Shaping a nanobody against a LysR-type domain

The target was a bacterial HTH lysR-type domain-containing protein, and the sequence used may be just one domain of it. The site was mostly helical, with one loop residue at its edge, and mixed hydrophobic side chains with charged ones. Every structure and every effect on binding described here was computed, not measured.

Target sequence: MEFRQLGYFVAVAEERHFGRAARRLYVTGPSLSQQIQALERDLHVTLFERSPRSVVLTPAGEVLLQHAHVLLARAERARDEVRSVGPL

Starting nanobody: DVQLVESGGGLVQPGGSLRLSCAASGDVFRIFIMGWYRQAPGKQRELVATIARFGLTEYADSVKGRFTISRDNAKNTVYLQMNSLRPEDTAVYYCNAYAYGAGLRVIRYWGQGTLVTVSS

Here is the predicted structure of the unmutated complex.
Amino acid sequence: MEFRQLGYFVAVAEERHFGRAARRLYVTGPSLSQQIQALERDLHVTLFERSPRSVVLTPAGEVLLQHAHVLLARAERARDEVRSVGPL
Amino acid sequence: DVQLVESGGGLVQPGGSLRLSCAASGDVFRIFIMGWYRQAPGKQRELVATIARFGLTEYADSVKGRFTISRDNAKNTVYLQMNSLRPEDTAVYYCNAYAYGAGLRVIRYWGQGTLVTVSS
């Protein structure tokens, strides 16, 4: 599981639409779909249900979204802390 | 853009209580975590508590059992209930928010800070 995949997952979860998420992420729709499928294979779960109206989180997707928010915030905090040390 | 405004700081005796508030405004739907940091004189800013969009909380070990973070989604406001205050809790307390930006960006926003002084 890669941090980039978590970012892609969050974008799809928030936009509820692969095309809008791909535009927000500056990637192609097929590339985004492949990354979500790779994440689902890695976790051995389905993260999204596709309905006639929208893309909806599965129960596993809801769990991942809560963790993804925390992990992405913690990564940004770590980056800020590293940047504040200064050059060697 | 996001603005954060803290209130509720002040002077309190050891063992006392205070409640801090932080109201968020602007692009608030992009916020996914809010929380509190503090900075004592001569020290680095440190995490106190966070609360995620779905209610998941994290606390620094030094405040567990004494401080409680909560949120009111209708008001886009987070609260820090500080009980059993100690002199070492004296600091400027900063509200912080994490928001999603374009692409894979995560953006941090800070409030102005509110002073909490715990002394006899």

Residues were numbered sequentially along each chain, without an antibody scheme. At the start, the binder's CDR1 and CDR2 lay mainly against the target helix bearing H69, while CDR3 reached from target R4 and R24 across to D80. Each step mutated the running best and was compared with it.

The first step combined F54L and E58N in CDR2, and was predicted to be severely damaging. Binder F54 had rested against target L65, Q66 and H69, while E58 only grazed R77. The variant could not be placed reliably on the target, so neither mutation could be singled out.

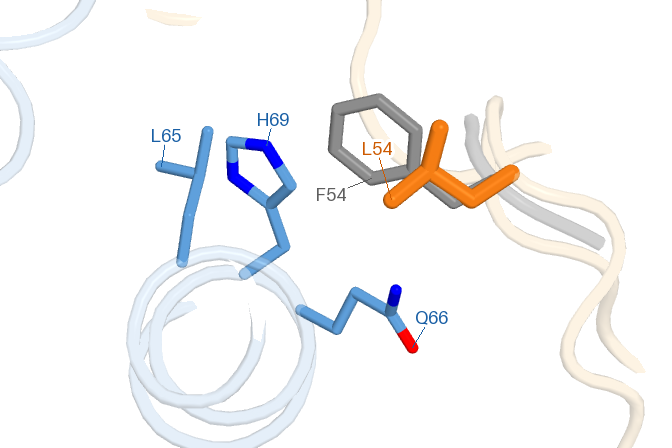
F54L near target L65, Q66 and H69, with the variant overlaid on the earlier pose; in close-ups the old side chain is gray, the new one orange and the target's residues blue. These views use one predicted model apiece and draw its polar contacts as dashes; the description keeps to bonds found in a majority of the models.

Next came F54I with the CDR3 mutation V106I, a pair predicted to be plainly damaging. I54 kept target L65 but traded Q66 and H69 for E14, while I106 met E76 just as valine had. The altered contacts pointed toward position 54, without proving it responsible.

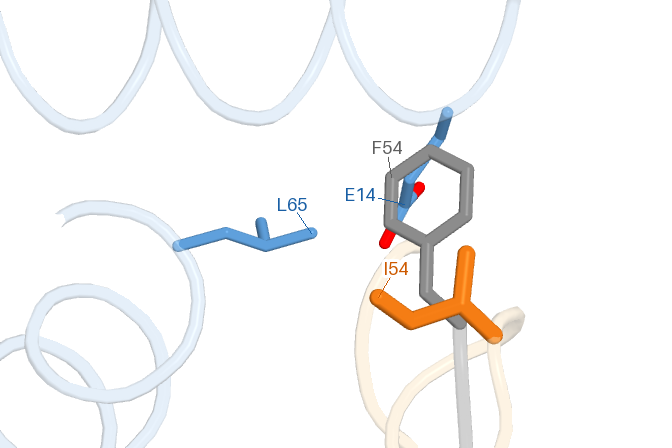
F54I with target E14 and L65, the old binder overlaid on the new pose.

F32Y, in CDR1, was predicted to be highly damaging. The phenylalanine had sat against target H69 and A73, and with tyrosine no dependable complex emerged. Perhaps that spot offered neither room nor a partner for the added hydroxyl.

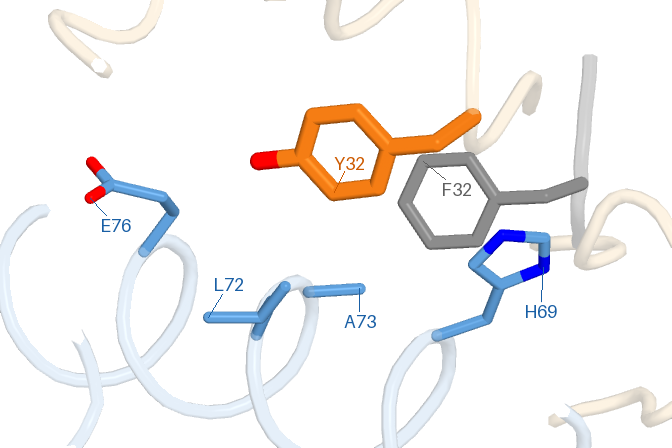
F32Y among target H69, L72, A73 and E76.

The CDR2 mutation A52F was predicted to be clearly advantageous. Alanine had made no lasting contact, whereas the ring reached target V70 and A73, probably covering exposed hydrophobic surface. Binder R30 also gained a salt bridge to target E15 and came against the like-charged R24, while Y98 left A73 and R108 left E76. F52 was carried forward.

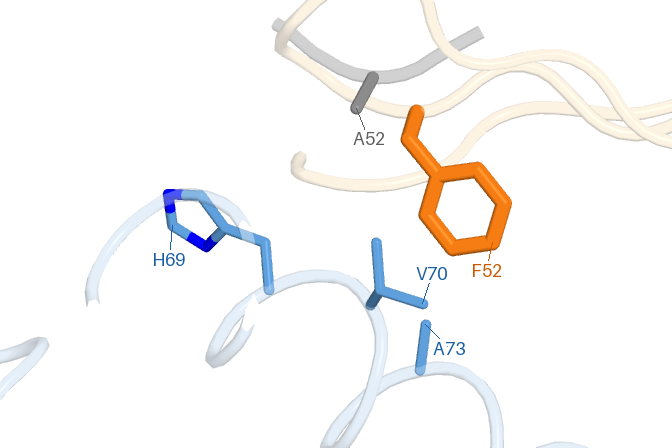
A52F beside target H69, V70 and A73.

F32R together with G103D was predicted to be severely damaging, and left no trustworthy pose. One mutation put a charge where a ring had met target H69 and A73. The other added a charged side chain to the CDR3 glycine whose backbone hydrogen-bonded to that of target R24. Either could have upset the fit.

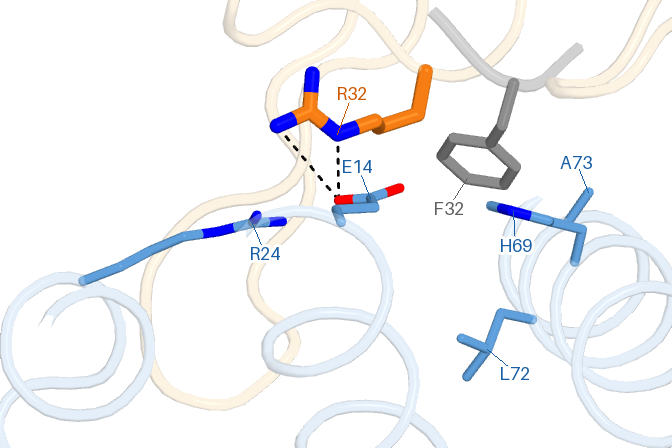
F32R with target E14, R24, H69, L72 and A73.

For L104M, in CDR3, the predicted effect was strongly damaging. Leucine had nestled among target R4, G7, Y8 and L25. Methionine kept L25 but moved toward V10, A11 and R24, and binder R30 lost its hold on E15 and R24. This hollow seemed to suit a compact, branched side chain better than a long, flexible one.

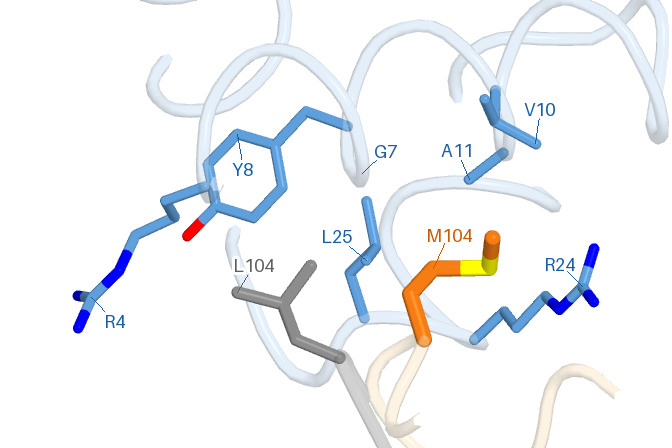
L104M among target R4, G7, Y8, V10, A11, R24 and L25.

The following step paired I33L in CDR1 with V106I, and was predicted to be highly advantageous. L33 only brushed target A73, which isoleucine had leaned on, and R77. The larger I106 added target L72 to its contact with E76. Binder F52 gained H69 and Y98 regained A73, although L47 and T50 lost R77 and F54 lost L65. Better hydrophobic packing along this helix was a plausible cause, but the credit belonged to the pair, and both were kept.

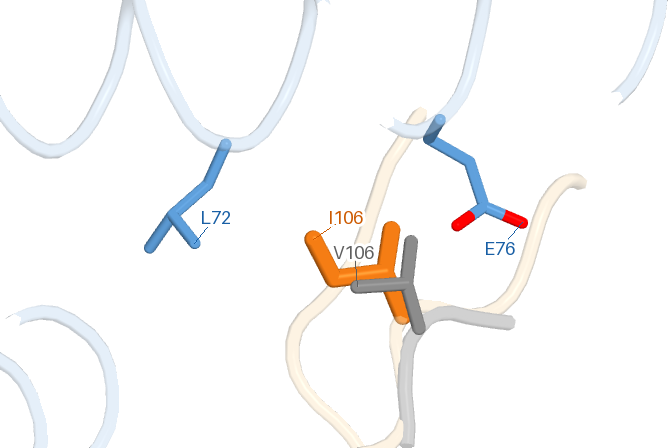
V106I against target L72 and E76.

R30S in CDR1 and R108E in CDR3 were together predicted to be very damaging, and the modelling found no convincing complex. These arginines had formed salt bridges with target E15 and D80, respectively. Both were removed, and a glutamate at 108 would presumably have been repelled by target E76 and D80.

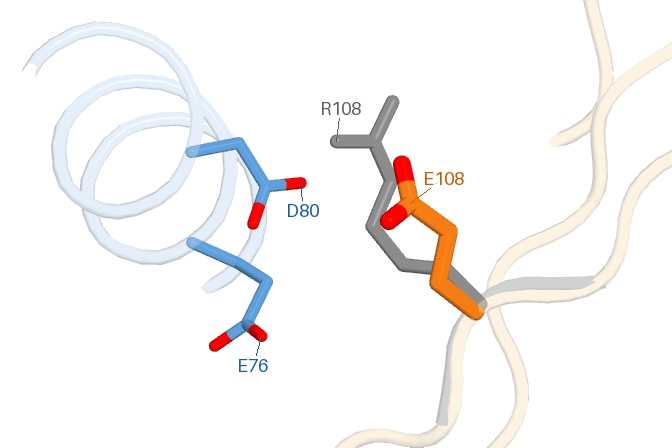
R108E near target E76 and D80, with the variant overlaid on the earlier pose.

R53K, in CDR2, was predicted to be tolerated, with essentially no change. The arginine's salt bridge to target E14 disappeared, and lysine found no regular partner, suggesting that the bridge contributed little. The running best kept R53.

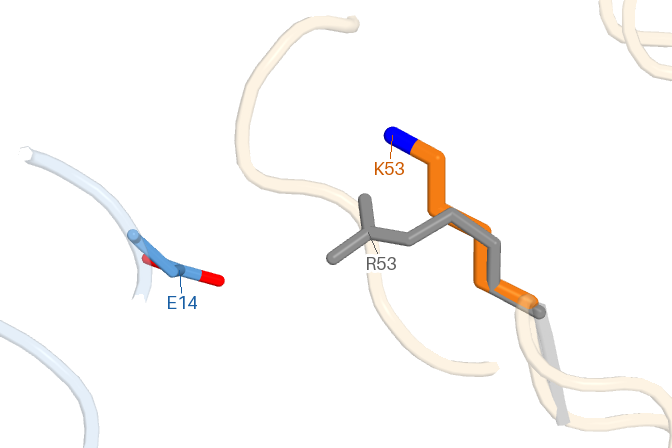
R53K near target E14.

A102T, in CDR3, was predicted to be tolerated as well. Threonine preserved alanine's contact with the target loop residue Y26 and added a hydrogen bond to it. That bond brought no evident gain, perhaps because water could serve equally well, and the mutation was not kept.

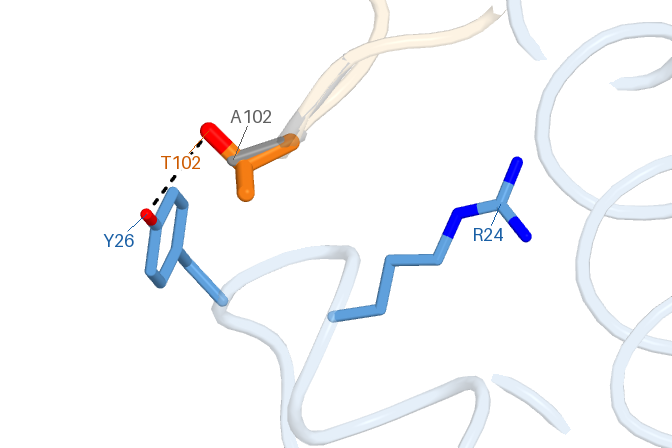
A102T beside target R24 and Y26.

Then came F54S with E58Y, predicted to be heavily damaging. Binder E58 had by now formed salt bridges with target R74 and R77, and tyrosine offered only a hydrogen bond to R77. S54 abandoned Q66 and H69 to hydrogen-bond with E14. The nanobody settled differently, with F29 reaching target R23 and R24 but F32 losing H69 and R30 losing E15. The new contacts apparently could not replace a ring and a complementary charge.

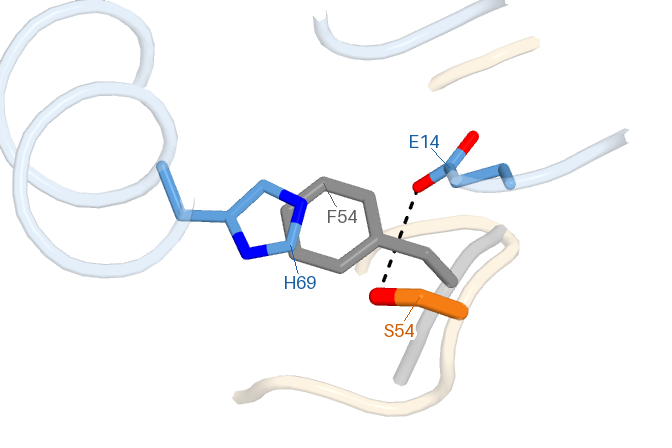
F54S with target E14 and H69, the old binder overlaid on the new pose.

Two CDR3 mutations, Y100W and R108G, gave a result predicted to be severely damaging. Tyrosine had fitted among target V10, E14, H69 and L72, hydrogen-bonding to H69. Tryptophan kept those neighbors and added R24, but bonded to E14 instead. Glycine gave up the contacts with E76 and D80, salt bridge included. Binder Y98 moved toward R77 and D80, and R30 lost E15 and R24. The cost could not be divided between the mutations.

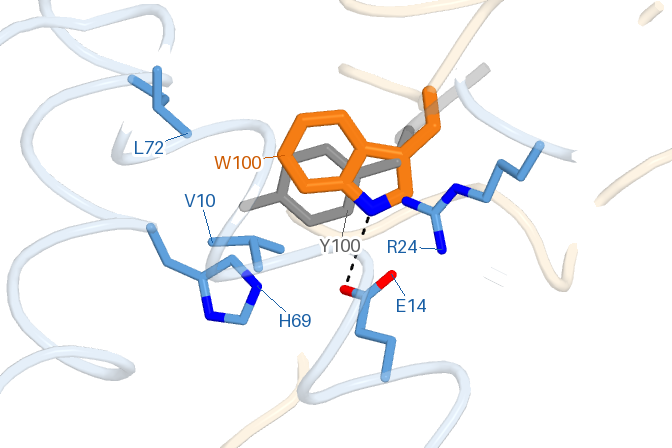
Y100W among target V10, E14, R24, H69 and L72.

The combination of E58W and L104D was predicted to be strongly damaging, with no credible placement of the binder. It removed the acid facing target R74 and R77 and put an acid into the largely hydrophobic hollow by G7, Y8 and L25. Burying a carboxylate is usually costly, though this step did not isolate that effect.

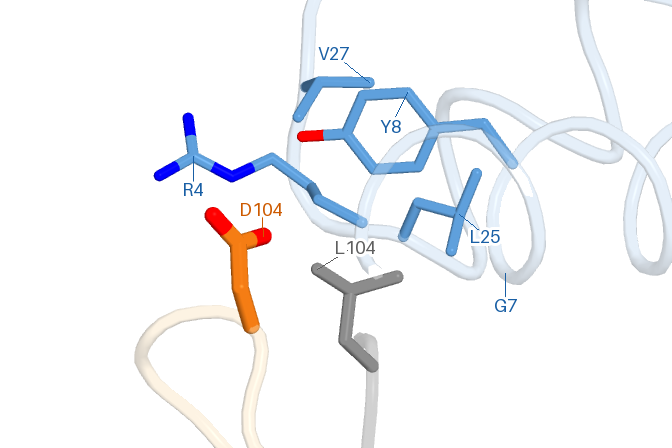
L104D with target R4, G7, Y8, L25 and V27.

F29S in CDR1, joined by A102D, was predicted to be plainly advantageous. Neither residue at 29 held a consistent contact with the target. D102 lay against target Y26 and hydrogen-bonded to it, while binder R30 lost its bridge to E15. Threonine had bonded to Y26 without benefit, so the contacts did not explain the gain. Both mutations entered the running best.

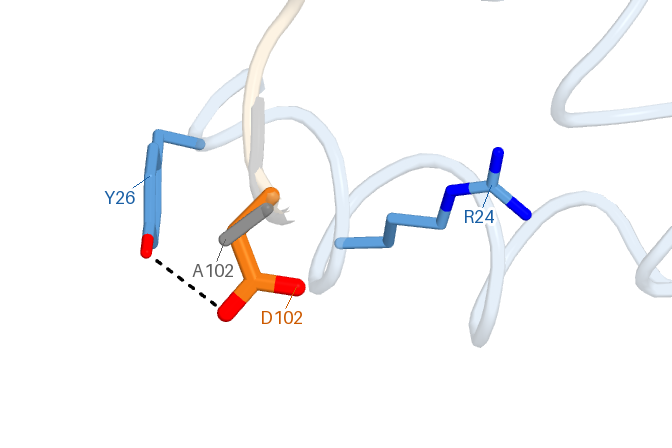
A102D beside target R24 and Y26.

With E58Y and L104M together, the prediction was again very damaging. Y58 merely skimmed target V70, forfeiting the bridges to R74 and R77, and M104 kept R4 and Y8 but lost G7 and L25. The binder changed position, and its Y100 left target L72. Methionine had already been costly alone, so the share due to Y58 remained uncertain.

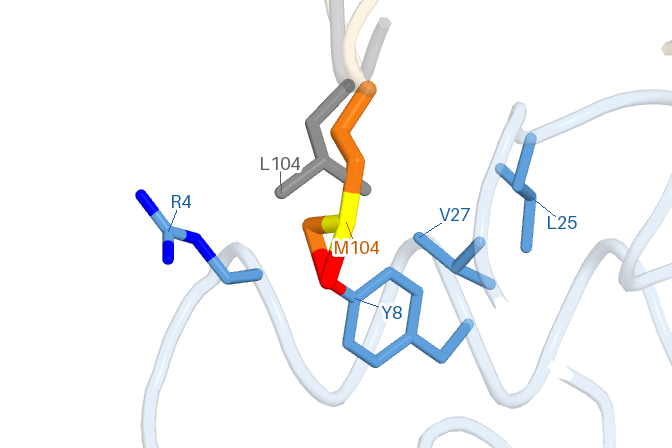
L104M with target R4, Y8, L25 and V27, the old binder overlaid on the new pose.

Replacing two rings, through F52M and Y100I, was predicted to be severely damaging. M52 retained target H69 and V70 but not A73. I100 kept only V10 of the tyrosine's neighbors, adding a backbone hydrogen bond to R24. Binder R30 recovered E15, but F54 lost H69, I106 lost L72, and D102 lost its bond to Y26. The loosening appeared to spread across the interface.

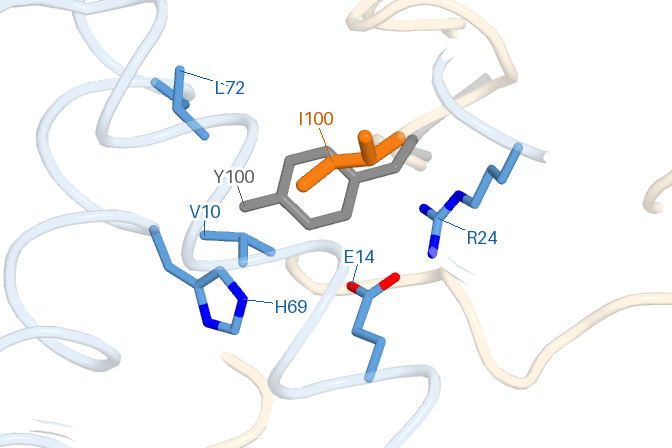
Y100I among target V10, E14, R24, H69 and L72.

Y100H, on its own, was predicted to be highly damaging. Histidine touched target V10 and hydrogen-bonded to E14, but no longer reached H69 or L72. Binder F54 also lost H69, and R108 lost E76. Every replacement at 100 had lacked the hydrogen bond to H69, which suggested that tyrosine's reach and hydroxyl mattered together.

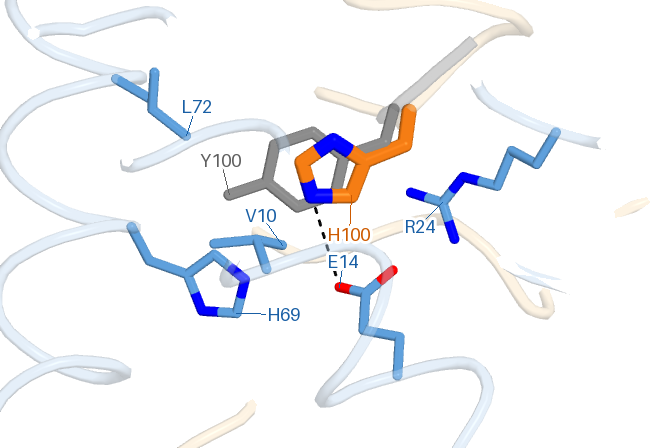
Y100H among target V10, E14, R24, H69 and L72.

L33V with F52Y was predicted to be tolerated, leaving things about level. V33 remained marginal near target A73, and Y52 held H69 and V70 while losing A73. Framework residues Y37 and L47 picked up target R77 as E58 lost its bridge there, and binder R108 left E76 and approached the like-charged target R83. Gains and losses may have cancelled, and neither mutation was kept.

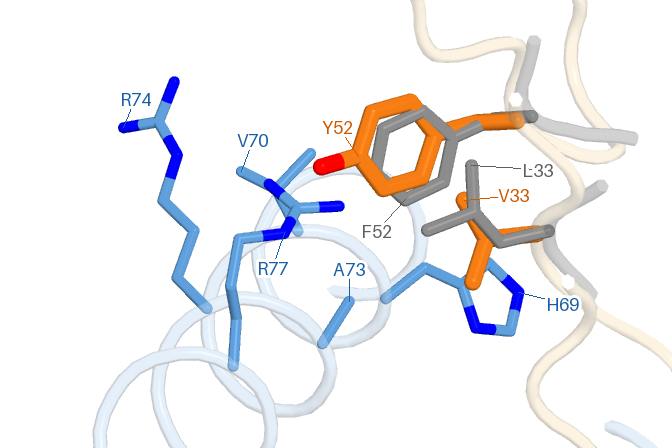
F52Y and L33V with target H69, V70, A73, R74 and R77.

F54I, now tested alone, was predicted to be clearly damaging. Phenylalanine had covered target Q66, H69 and V70, and isoleucine missed V70. A broad ring probably spanned this helix face better, consistent with the losses whenever leucine, isoleucine or serine had stood here.

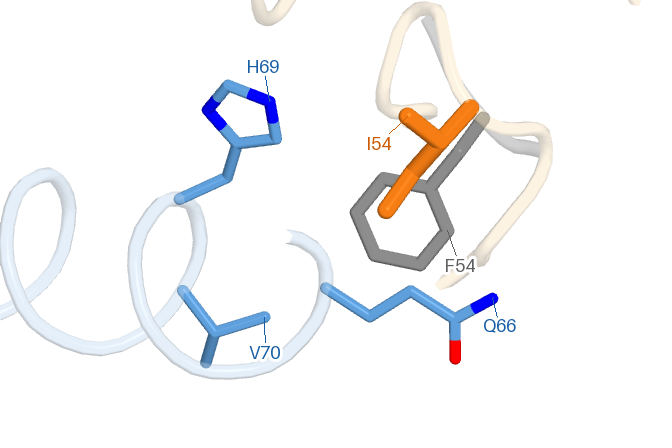
F54I against target Q66, H69 and V70.

The best design overall therefore carried F29S, I33L, A52F, A102D and V106I. It had a confidently modelled interface and was predicted to bind far better than the start.

Final nanobody: DVQLVESGGGLVQPGGSLRLSCAASGDVSRIFLMGWYRQAPGKQRELVATIFRFGLTEYADSVKGRFTISRDNAKNTVYLQMNSLRPEDTAVYYCNAYAYGDGLRIIRYWGQGTLVTVSS

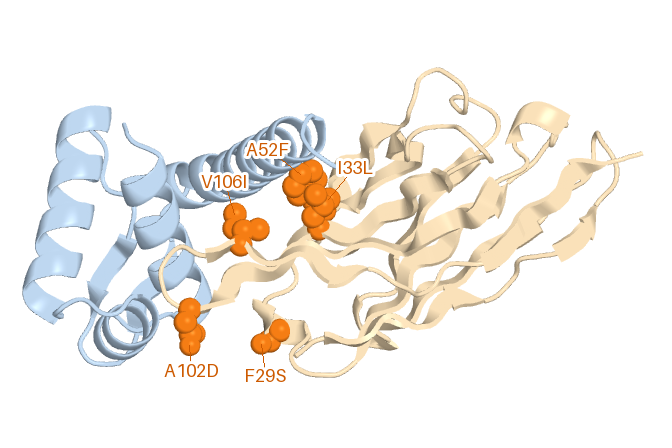
The final complex, with the target pale blue, the binder pale orange and side chains that differ from the start as orange spheres.

Taken together, the predictions favored aromatic cover for the target helix around H69, V70 and A73: phenylalanine at binder positions 32 and 54, and a ring at 52, where tyrosine was tolerated alongside V33. They favored tyrosine at 100, spanning target V10 to L72 and bonding to H69, and leucine at 104, in the hollow by G7, Y8 and L25.

On evidence from paired mutations only, they also favored isoleucine at 106 with leucine at 33, aspartate at 102 with serine at 29, and keeping glycine at 103, glutamate at 58 opposite target R74 and R77, and arginine at 108 opposite D80. They argued against adding polarity at 32, shrinking 54, replacing Y100 or L104, and expecting an extra hydrogen bond at the rim to improve a design by itself.